# Fitting a minibinder to a CUB domain of Seizure protein 6 homolog

How can a helix cover exposed hydrophobic side chains while satisfying the charges and backbone groups beside them? That is the problem posed by this site on a CUB domain of human Seizure protein 6 homolog. All structures and outcomes here come from computed predictions, with no affinities measured.

Target sequence: CSGEITDSAGVVLSPNWPEPYGRGQDCIWGVHVEEDKRIMLDIRVLRIGPGDVLTFYDGDDLTARVLGQYSGPRSHFKLFTSMADVTIQFQSDPGTSVLGYQQGFVIHFFEV

Starting binder sequence: MSPAELAAAMRRMRARLKELRRNPDLRPSQRELAEAASVVIEADPRTPDGREHLELFREYRRRVEAQ

Structure prediction before any mutation:
């Protein structure tokens, strides 16, 4: 449930999407575009549990500035990076799940 | 996505999947996966068309994530 994506457009999906994701996930994705470009993130779906966390880092690793951090469901929104890279981390609580909130997420990305 | 746009996207997915099955070295692009995900978001899984979209999407994802 982790990887590096170098492309001008694409998608990052929760584990098992469109099926529910599992407990105890710790997934890390890197998205990389041309160095003179930036990334628009179009979060089409976000339906994760209140104890689960989706974090966007504005850069190529987990030490970068946090662009946004989200728990629970949220309607469609967009984020814009200041860097040519974004690091996306998804962590699901290993102990307890709340069914109906584990549908996951769909994050489209576009070089801008 | 309009019903016409959805139908067109579904036809493209079916054609591409046949190609992928014939040619194990071919992989769908990130853009193709993104389009397929958009189809699944719009699909009604209670219908036969919606269930077919889901099955096609699972194969797309499996191919993109292989290797």
């Amino acid at each position: 449930c982790s990887g590096e994506i170098t492309d001008s457009a694409g998608v990052v999906l929760s584990p098992n999407w469109p099926e529910p994701y599992g407990r105890g996930q710790d997934c890390i994705w890197g998205v990389h575009v041309e160095e003179d470009k930036r990334i628009m993130l179009d979060i089409r779906v976000l339906r994760i549990g209140p104890g689960d966390v989706l974090t966007f880092y504005d850069g190529d690793d987990l030490t970068a500035r946090v662009l946004g951090q989200y728990s629970g469901p949220r309607s469609h929104f967009k984020l814009f990076t200041s860097m040519a890279d974004v690091t996306i981390q998804f962590q699901s609580d290993p102990g307890t799940s709340v069914l109906g909130y584990q549908q996951g997420f769909v994050i489209h990305f576009f070089e801008v | 996505m309009s019903p016409a746009e959805l139908a067109a996207a579904m036809r493209r997915m079916r054609a591409r999947l046949k190609e992928l099955r014939r040619n194990p070295d071919l992989r769908p692009s990130q853009r193709e996966l993104a389009e397929a995900a958009s189809v699944v978001i719009e699909a009604d899984p209670r219908t036969p068309d919606g269930r077919e979209h889901l099955e096609l999407f699972r194969e797309y994802r499996r191919r993109v994530e292989a290797q």

The binder's second and third helices cover the target's Val11, Leu13, Trp17 and Pro18, a hydrophobic patch bordered by Glu19 and Arg44. Each variant is built on the running best and compared with it.

## p.Arg31Leu and p.Ala34Glu

Q: What happens when helix 2 loses an arginine and gains a glutamate?

A: Predicted binding is greatly reduced. Leu31 loses arginine's hydrogen bond to target Ser8. Glu34 keeps alanine's contacts with target Gly10 and Val11 and hydrogen-bonds to His108, but binder Glu42 loses its salt bridge to target Arg44. Either swap could be responsible.

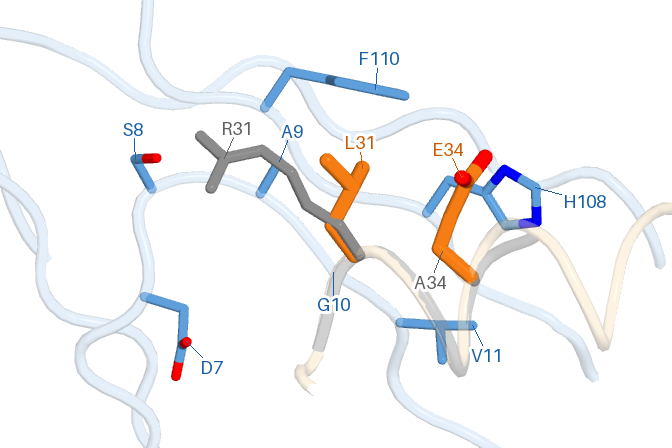
Swaps p.Arg31Leu and p.Ala34Glu near target Ser8, Gly10, Val11 and His108, with old side chains gray, new ones orange and target residues blue. Dashes in these pictures mark polar contacts in a single prediction; the text counts only contacts that most of the models share.

## p.Gln30Lys and p.Val40Trp

Q: How do lysine and tryptophan fare along helix 2?

A: Computed binding goes down sharply. Gln30 had hydrogen-bonded to the backbone of target Val11, while Val40 rested against target Trp17 and Pro18. The variant cannot be placed reliably, so its new contacts are unknown.

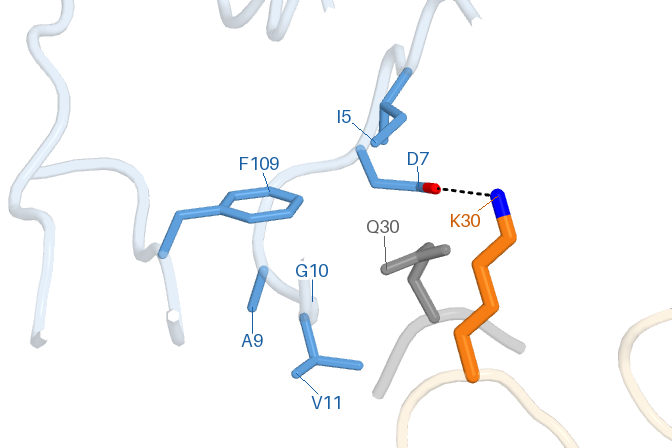
The p.Gln30Lys swap beside target Ile5, Asp7, Gly10 and Val11.

## p.Leu26Gln and p.His53Phe

Q: What about a more polar loop and a more hydrophobic helix 3?

A: Predicted binding is improved, and both swaps enter the running best. Neither position holds a stable contact with the target before or after, so contacts do not explain the gain.

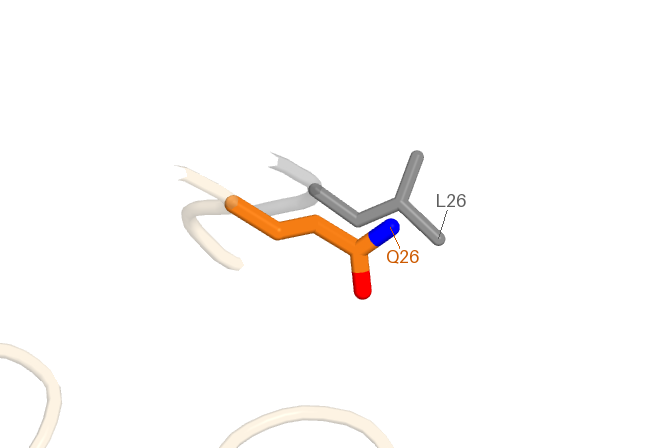
The p.Leu26Gln swap, with no target residue close enough to draw.

## p.Leu33Tyr and p.Ala34Tyr

Q: What do neighboring tyrosines do in helix 2?

A: This variant is predicted to bind far worse. Tyr33 covers target Val11 and Leu13 as leucine did, and Tyr34 extends to His108 and Phe110. However, binder Ala37 leaves target Trp17, and binder Ile41 leaves target Val45. The rings may prop the helix away from the surface.

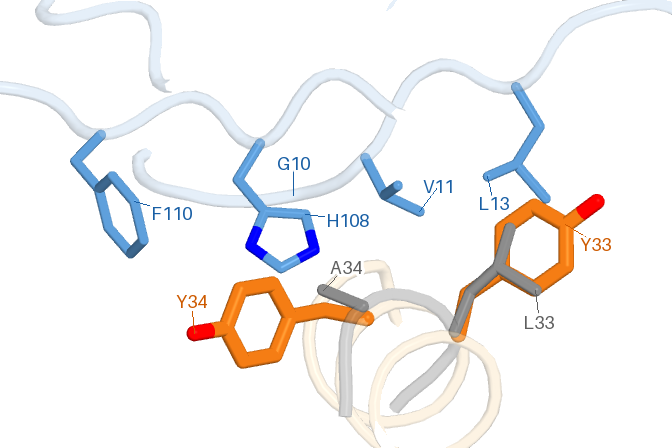
Swaps p.Leu33Tyr and p.Ala34Tyr with target Val11, Leu13, His108 and Phe110.

## p.Glu35Arg and p.Glu65Gln

Q: Does replacing two glutamates make a difference?

A: Predicted affinity increases, making this the running best. Position 35 in helix 2 has no lasting target contact as either residue, and Gln65 in helix 3 gains only a brush with target Asn16. Longer-range attraction to the acidic target might contribute.

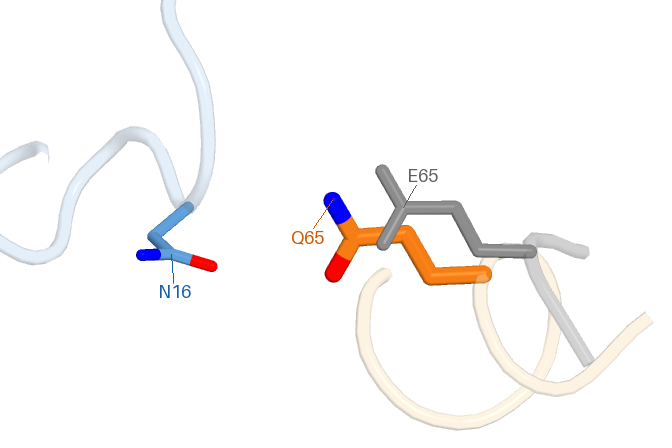
The p.Glu65Gln swap near target Asn16.

## p.Gln65Glu

Q: What if position 65 returns to glutamate?

A: Predicted binding is essentially unchanged, and the running best keeps Gln65. The light contact with target Asn16 disappears at no clear cost, suggesting that Arg35 supplies most of the preceding gain.

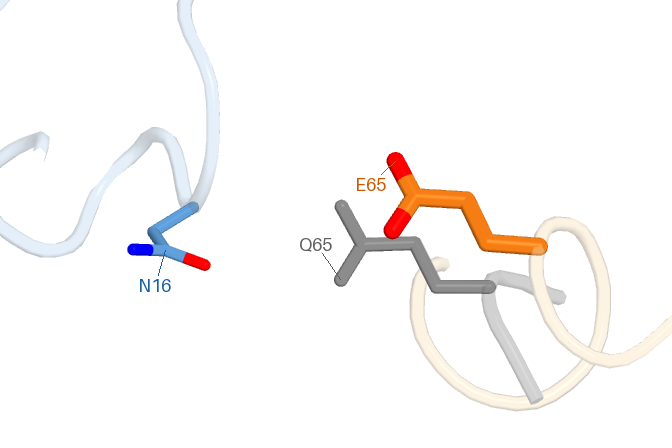
The p.Gln65Glu swap near target Asn16.

## p.Ala34Val and p.Arg58Asn

Q: How does a branched residue at 34 combine with a shorter, neutral one at 58?

A: Predicted affinity decreases steeply. Ala34 had sat against target Gly10 and Val11, and Arg58 in helix 3 had formed a salt bridge with target Glu19. No dependable bound arrangement emerges for the variant. Crowding at 34 is plausible, given the glutamate and tyrosine results.

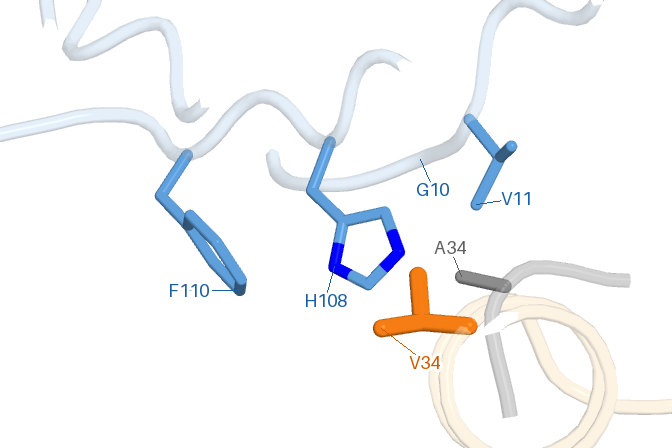
The p.Ala34Val swap among target Gly10, Val11, His108 and Phe110.

## p.Ile41Met and p.Arg61Gln

Q: What follows from methionine in helix 2 and glutamine in helix 3?

A: Computed binding goes far down. Met41 retains isoleucine's contacts with target Trp17, Val45 and Val106 but leaves Arg44, which also loses its polar bonds to binder Ser38 and Glu42. The shorter Gln61 lacks arginine's hydrogen bonds to the backbone of target Ser14 and Trp17. Both sets of losses could matter.

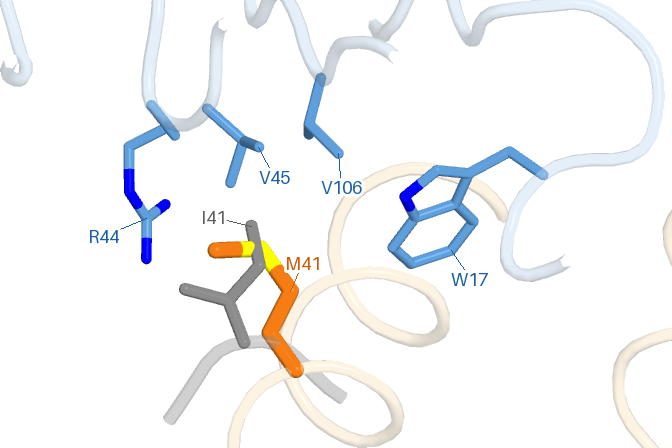
The p.Ile41Met swap with target Trp17, Arg44, Val45 and Val106.

## p.Pro28Leu

Q: What does exchanging a loop proline for leucine do?

A: Predicted binding is greatly improved, and Leu28 joins the running best. Neither residue engages the target consistently. Elsewhere, binder Arg58 gains contact with target Pro18, while binder Arg31 leaves target Ala9. Freeing the backbone from proline's ring may let the helices settle differently, though these small shifts hardly explain so large a gain.

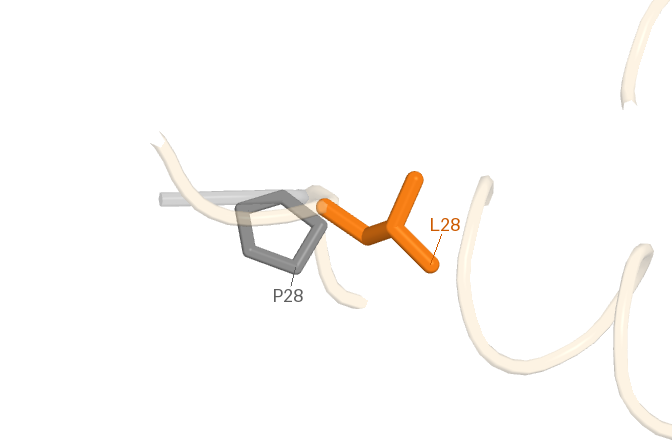
The p.Pro28Leu swap, with no target residue near enough to show.

## p.Arg58Leu

Q: Does the charge at position 58 matter?

A: Computed binding stays about level, so the swap is not kept. In the running best, Arg58 now lies against target Pro18 and Glu19 without a salt bridge, and leucine does likewise. The hydrocarbon part of the side chain seems sufficient.

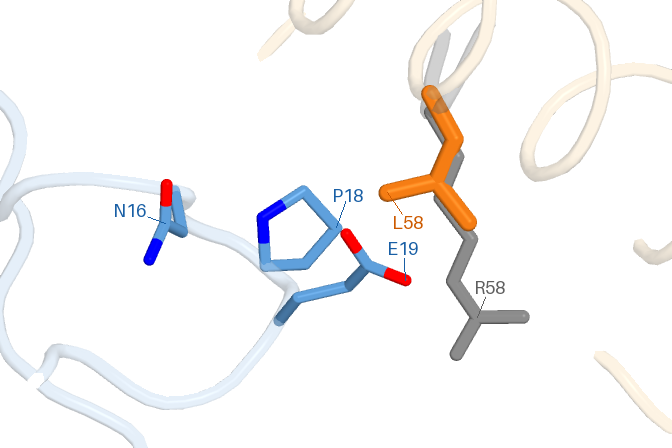
The p.Arg58Leu swap beside target Asn16, Pro18 and Glu19.

## p.Ala37Thr and p.Arg58Trp

Q: How does added bulk on both contacting helices play out?

A: The variant is predicted to bind much worse. Thr37 keeps alanine's contact with target Trp17, adds Leu13 and hydrogen-bonds to His108. Trp58 retains arginine's partners. Yet binder Gln30 and Leu54 separate from target Phe109 and Pro18, respectively, so local gains may come at the expense of overall fit.

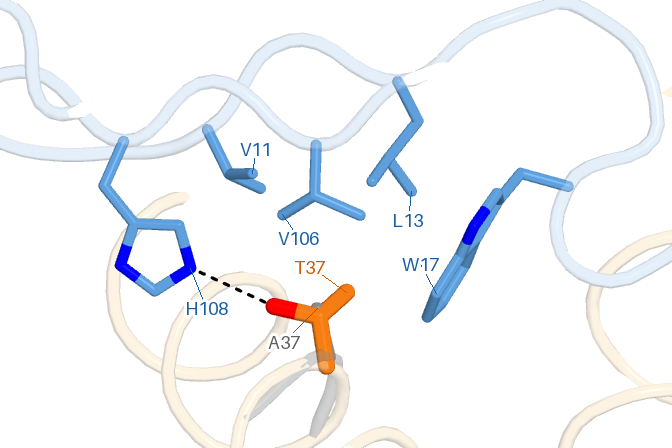
The p.Ala37Thr swap with target Leu13, Trp17 and His108.

## p.Arg61Met and p.Arg62His

Q: What if adjacent arginines in helix 3 are replaced?

A: Predicted binding is reduced. Met61 only grazes target Leu13 and Trp17, and its side chain cannot donate arginine's hydrogen bonds to the target backbone. His62 just reaches target Glu19, where Arg62 had formed a salt bridge. Either polar loss could contribute.

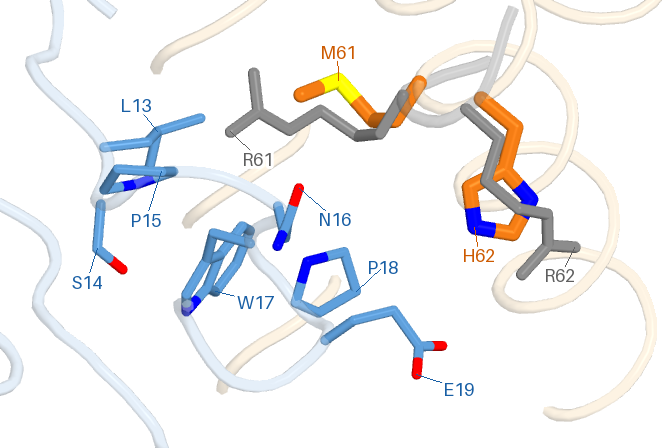
Swaps p.Arg61Met and p.Arg62His near target Leu13, Ser14, Trp17 and Glu19.

## p.Arg31Glu and p.Arg58Lys

Q: What comes of reversing one charge while conserving another?

A: Predicted affinity is about the same, and the running best stands. Glu31 gives up the hydrogen bond to target Ser8, while Lys58 preserves packing against target Pro18 and Glu19. The Ser8 bond therefore looks dispensable.

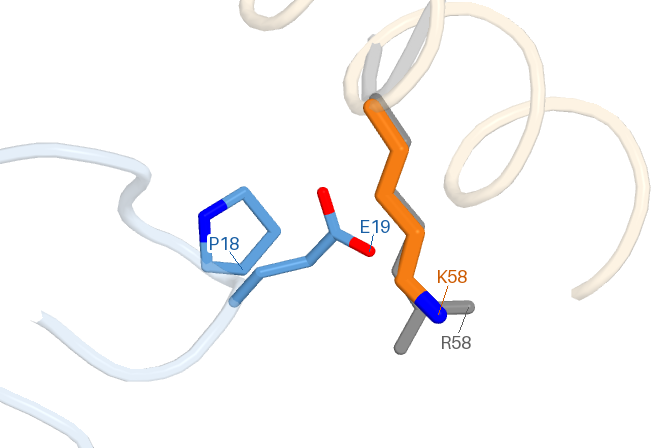
The p.Arg58Lys swap beside target Pro18 and Glu19.

## p.Phe53Gln and p.Arg61Met

Q: How does methionine at 61 fare alongside glutamine at 53?

A: Computed binding goes down. Position 53 still has no regular target partner, while Met61 again forfeits the backbone hydrogen bonds to target Ser14 and Trp17. Binder Val40 also loses target Pro18. The recurring decline points toward Arg61, although no variant changes it alone.

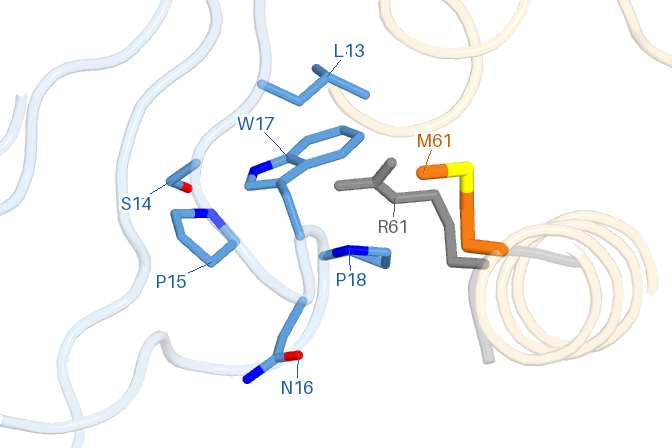
The p.Arg61Met swap with target Leu13, Ser14 and Trp17.

## p.Phe57Val

Q: What happens when an aromatic ring in helix 3 becomes a small branched group?

A: Predicted affinity decreases. Phe57 spans target Trp17 and Pro18, whereas valine reaches only Pro18. Binder Val40 and Leu54 also lose Pro18, and the salt bridge from Glu42 to target Arg44 breaks. This lone swap suggests that phenylalanine both covers the target's rings and supports the surrounding fit.

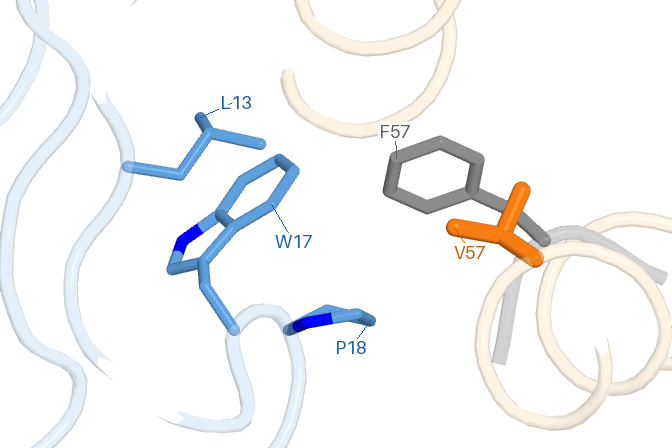
The p.Phe57Val swap near target Leu13, Trp17 and Pro18.

## p.Val40Tyr and p.Phe57Leu

Q: What if the aromatic ring sits at 40 instead of 57?

A: Predicted binding is sharply reduced. Both new residues still meet target Trp17 and Pro18, but binder Ile41 loses Trp17, and Glu42 loses its salt bridge to target Arg44. Tyrosine may be too bulky here, which would also fit the earlier tryptophan result.

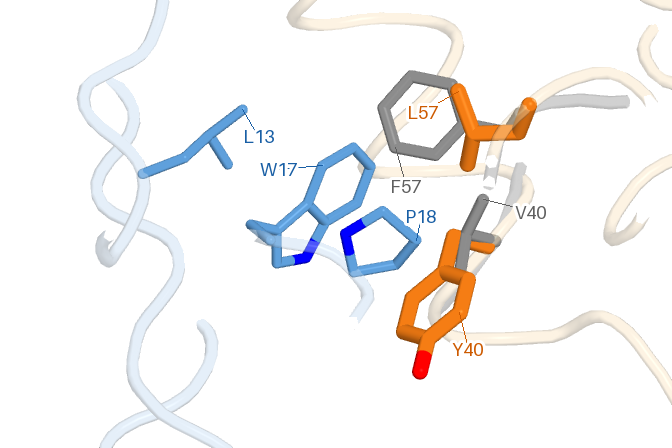
Swaps p.Val40Tyr and p.Phe57Leu with target Leu13, Trp17 and Pro18.

## What this target wants from a binder

The overall best carries p.Leu26Gln, p.Pro28Leu, p.Glu35Arg, p.His53Phe and p.Glu65Gln, and is predicted to bind far better than the start.

Final binder sequence: MSPAELAAAMRRMRARLKELRRNPDQRLSQRELARAASVVIEADPRTPDGREFLELFREYRRRVQAQ

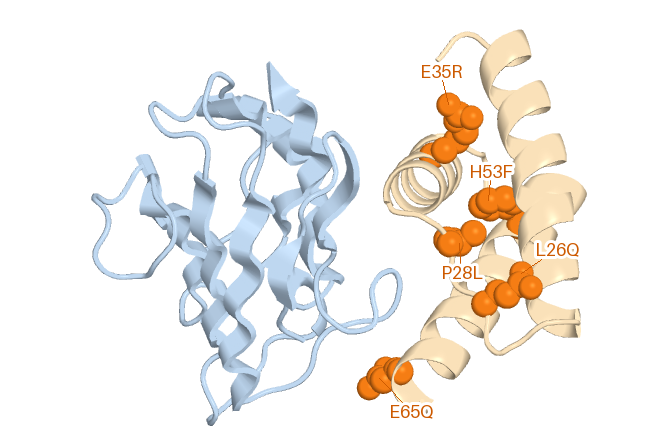
The final complex, with the target pale blue, the binder pale orange and side chains that differ from the start as orange spheres.

The predictions favor keeping the original hydrophobic face: binder Leu33 and Ala34 over target Val11, and binder Ala37, Val40, Ile41, Leu54 and Phe57 around target Trp17 and Pro18. Small residues appear to suit 34 and 37, a compact one 40, and an aromatic ring 57.

Around that face, the favored design offers the target backbone hydrogen bonds from Gln30 and Arg61. Binder Ser38 and Glu42 pair with target Arg44, and binder Arg62 with target Glu19. Position 58 tolerates leucine or lysine, and 31 appears to tolerate glutamate.

The predictions discourage shrinking Phe57, replacing Arg61, or enlarging 34, 37 or 40, although only the Phe57 lesson rests on an isolated swap. The predicted gains come from positions with little or no target contact, most clearly the loop's Leu28, which favors preserving the binding face and exploring the structure that supports it.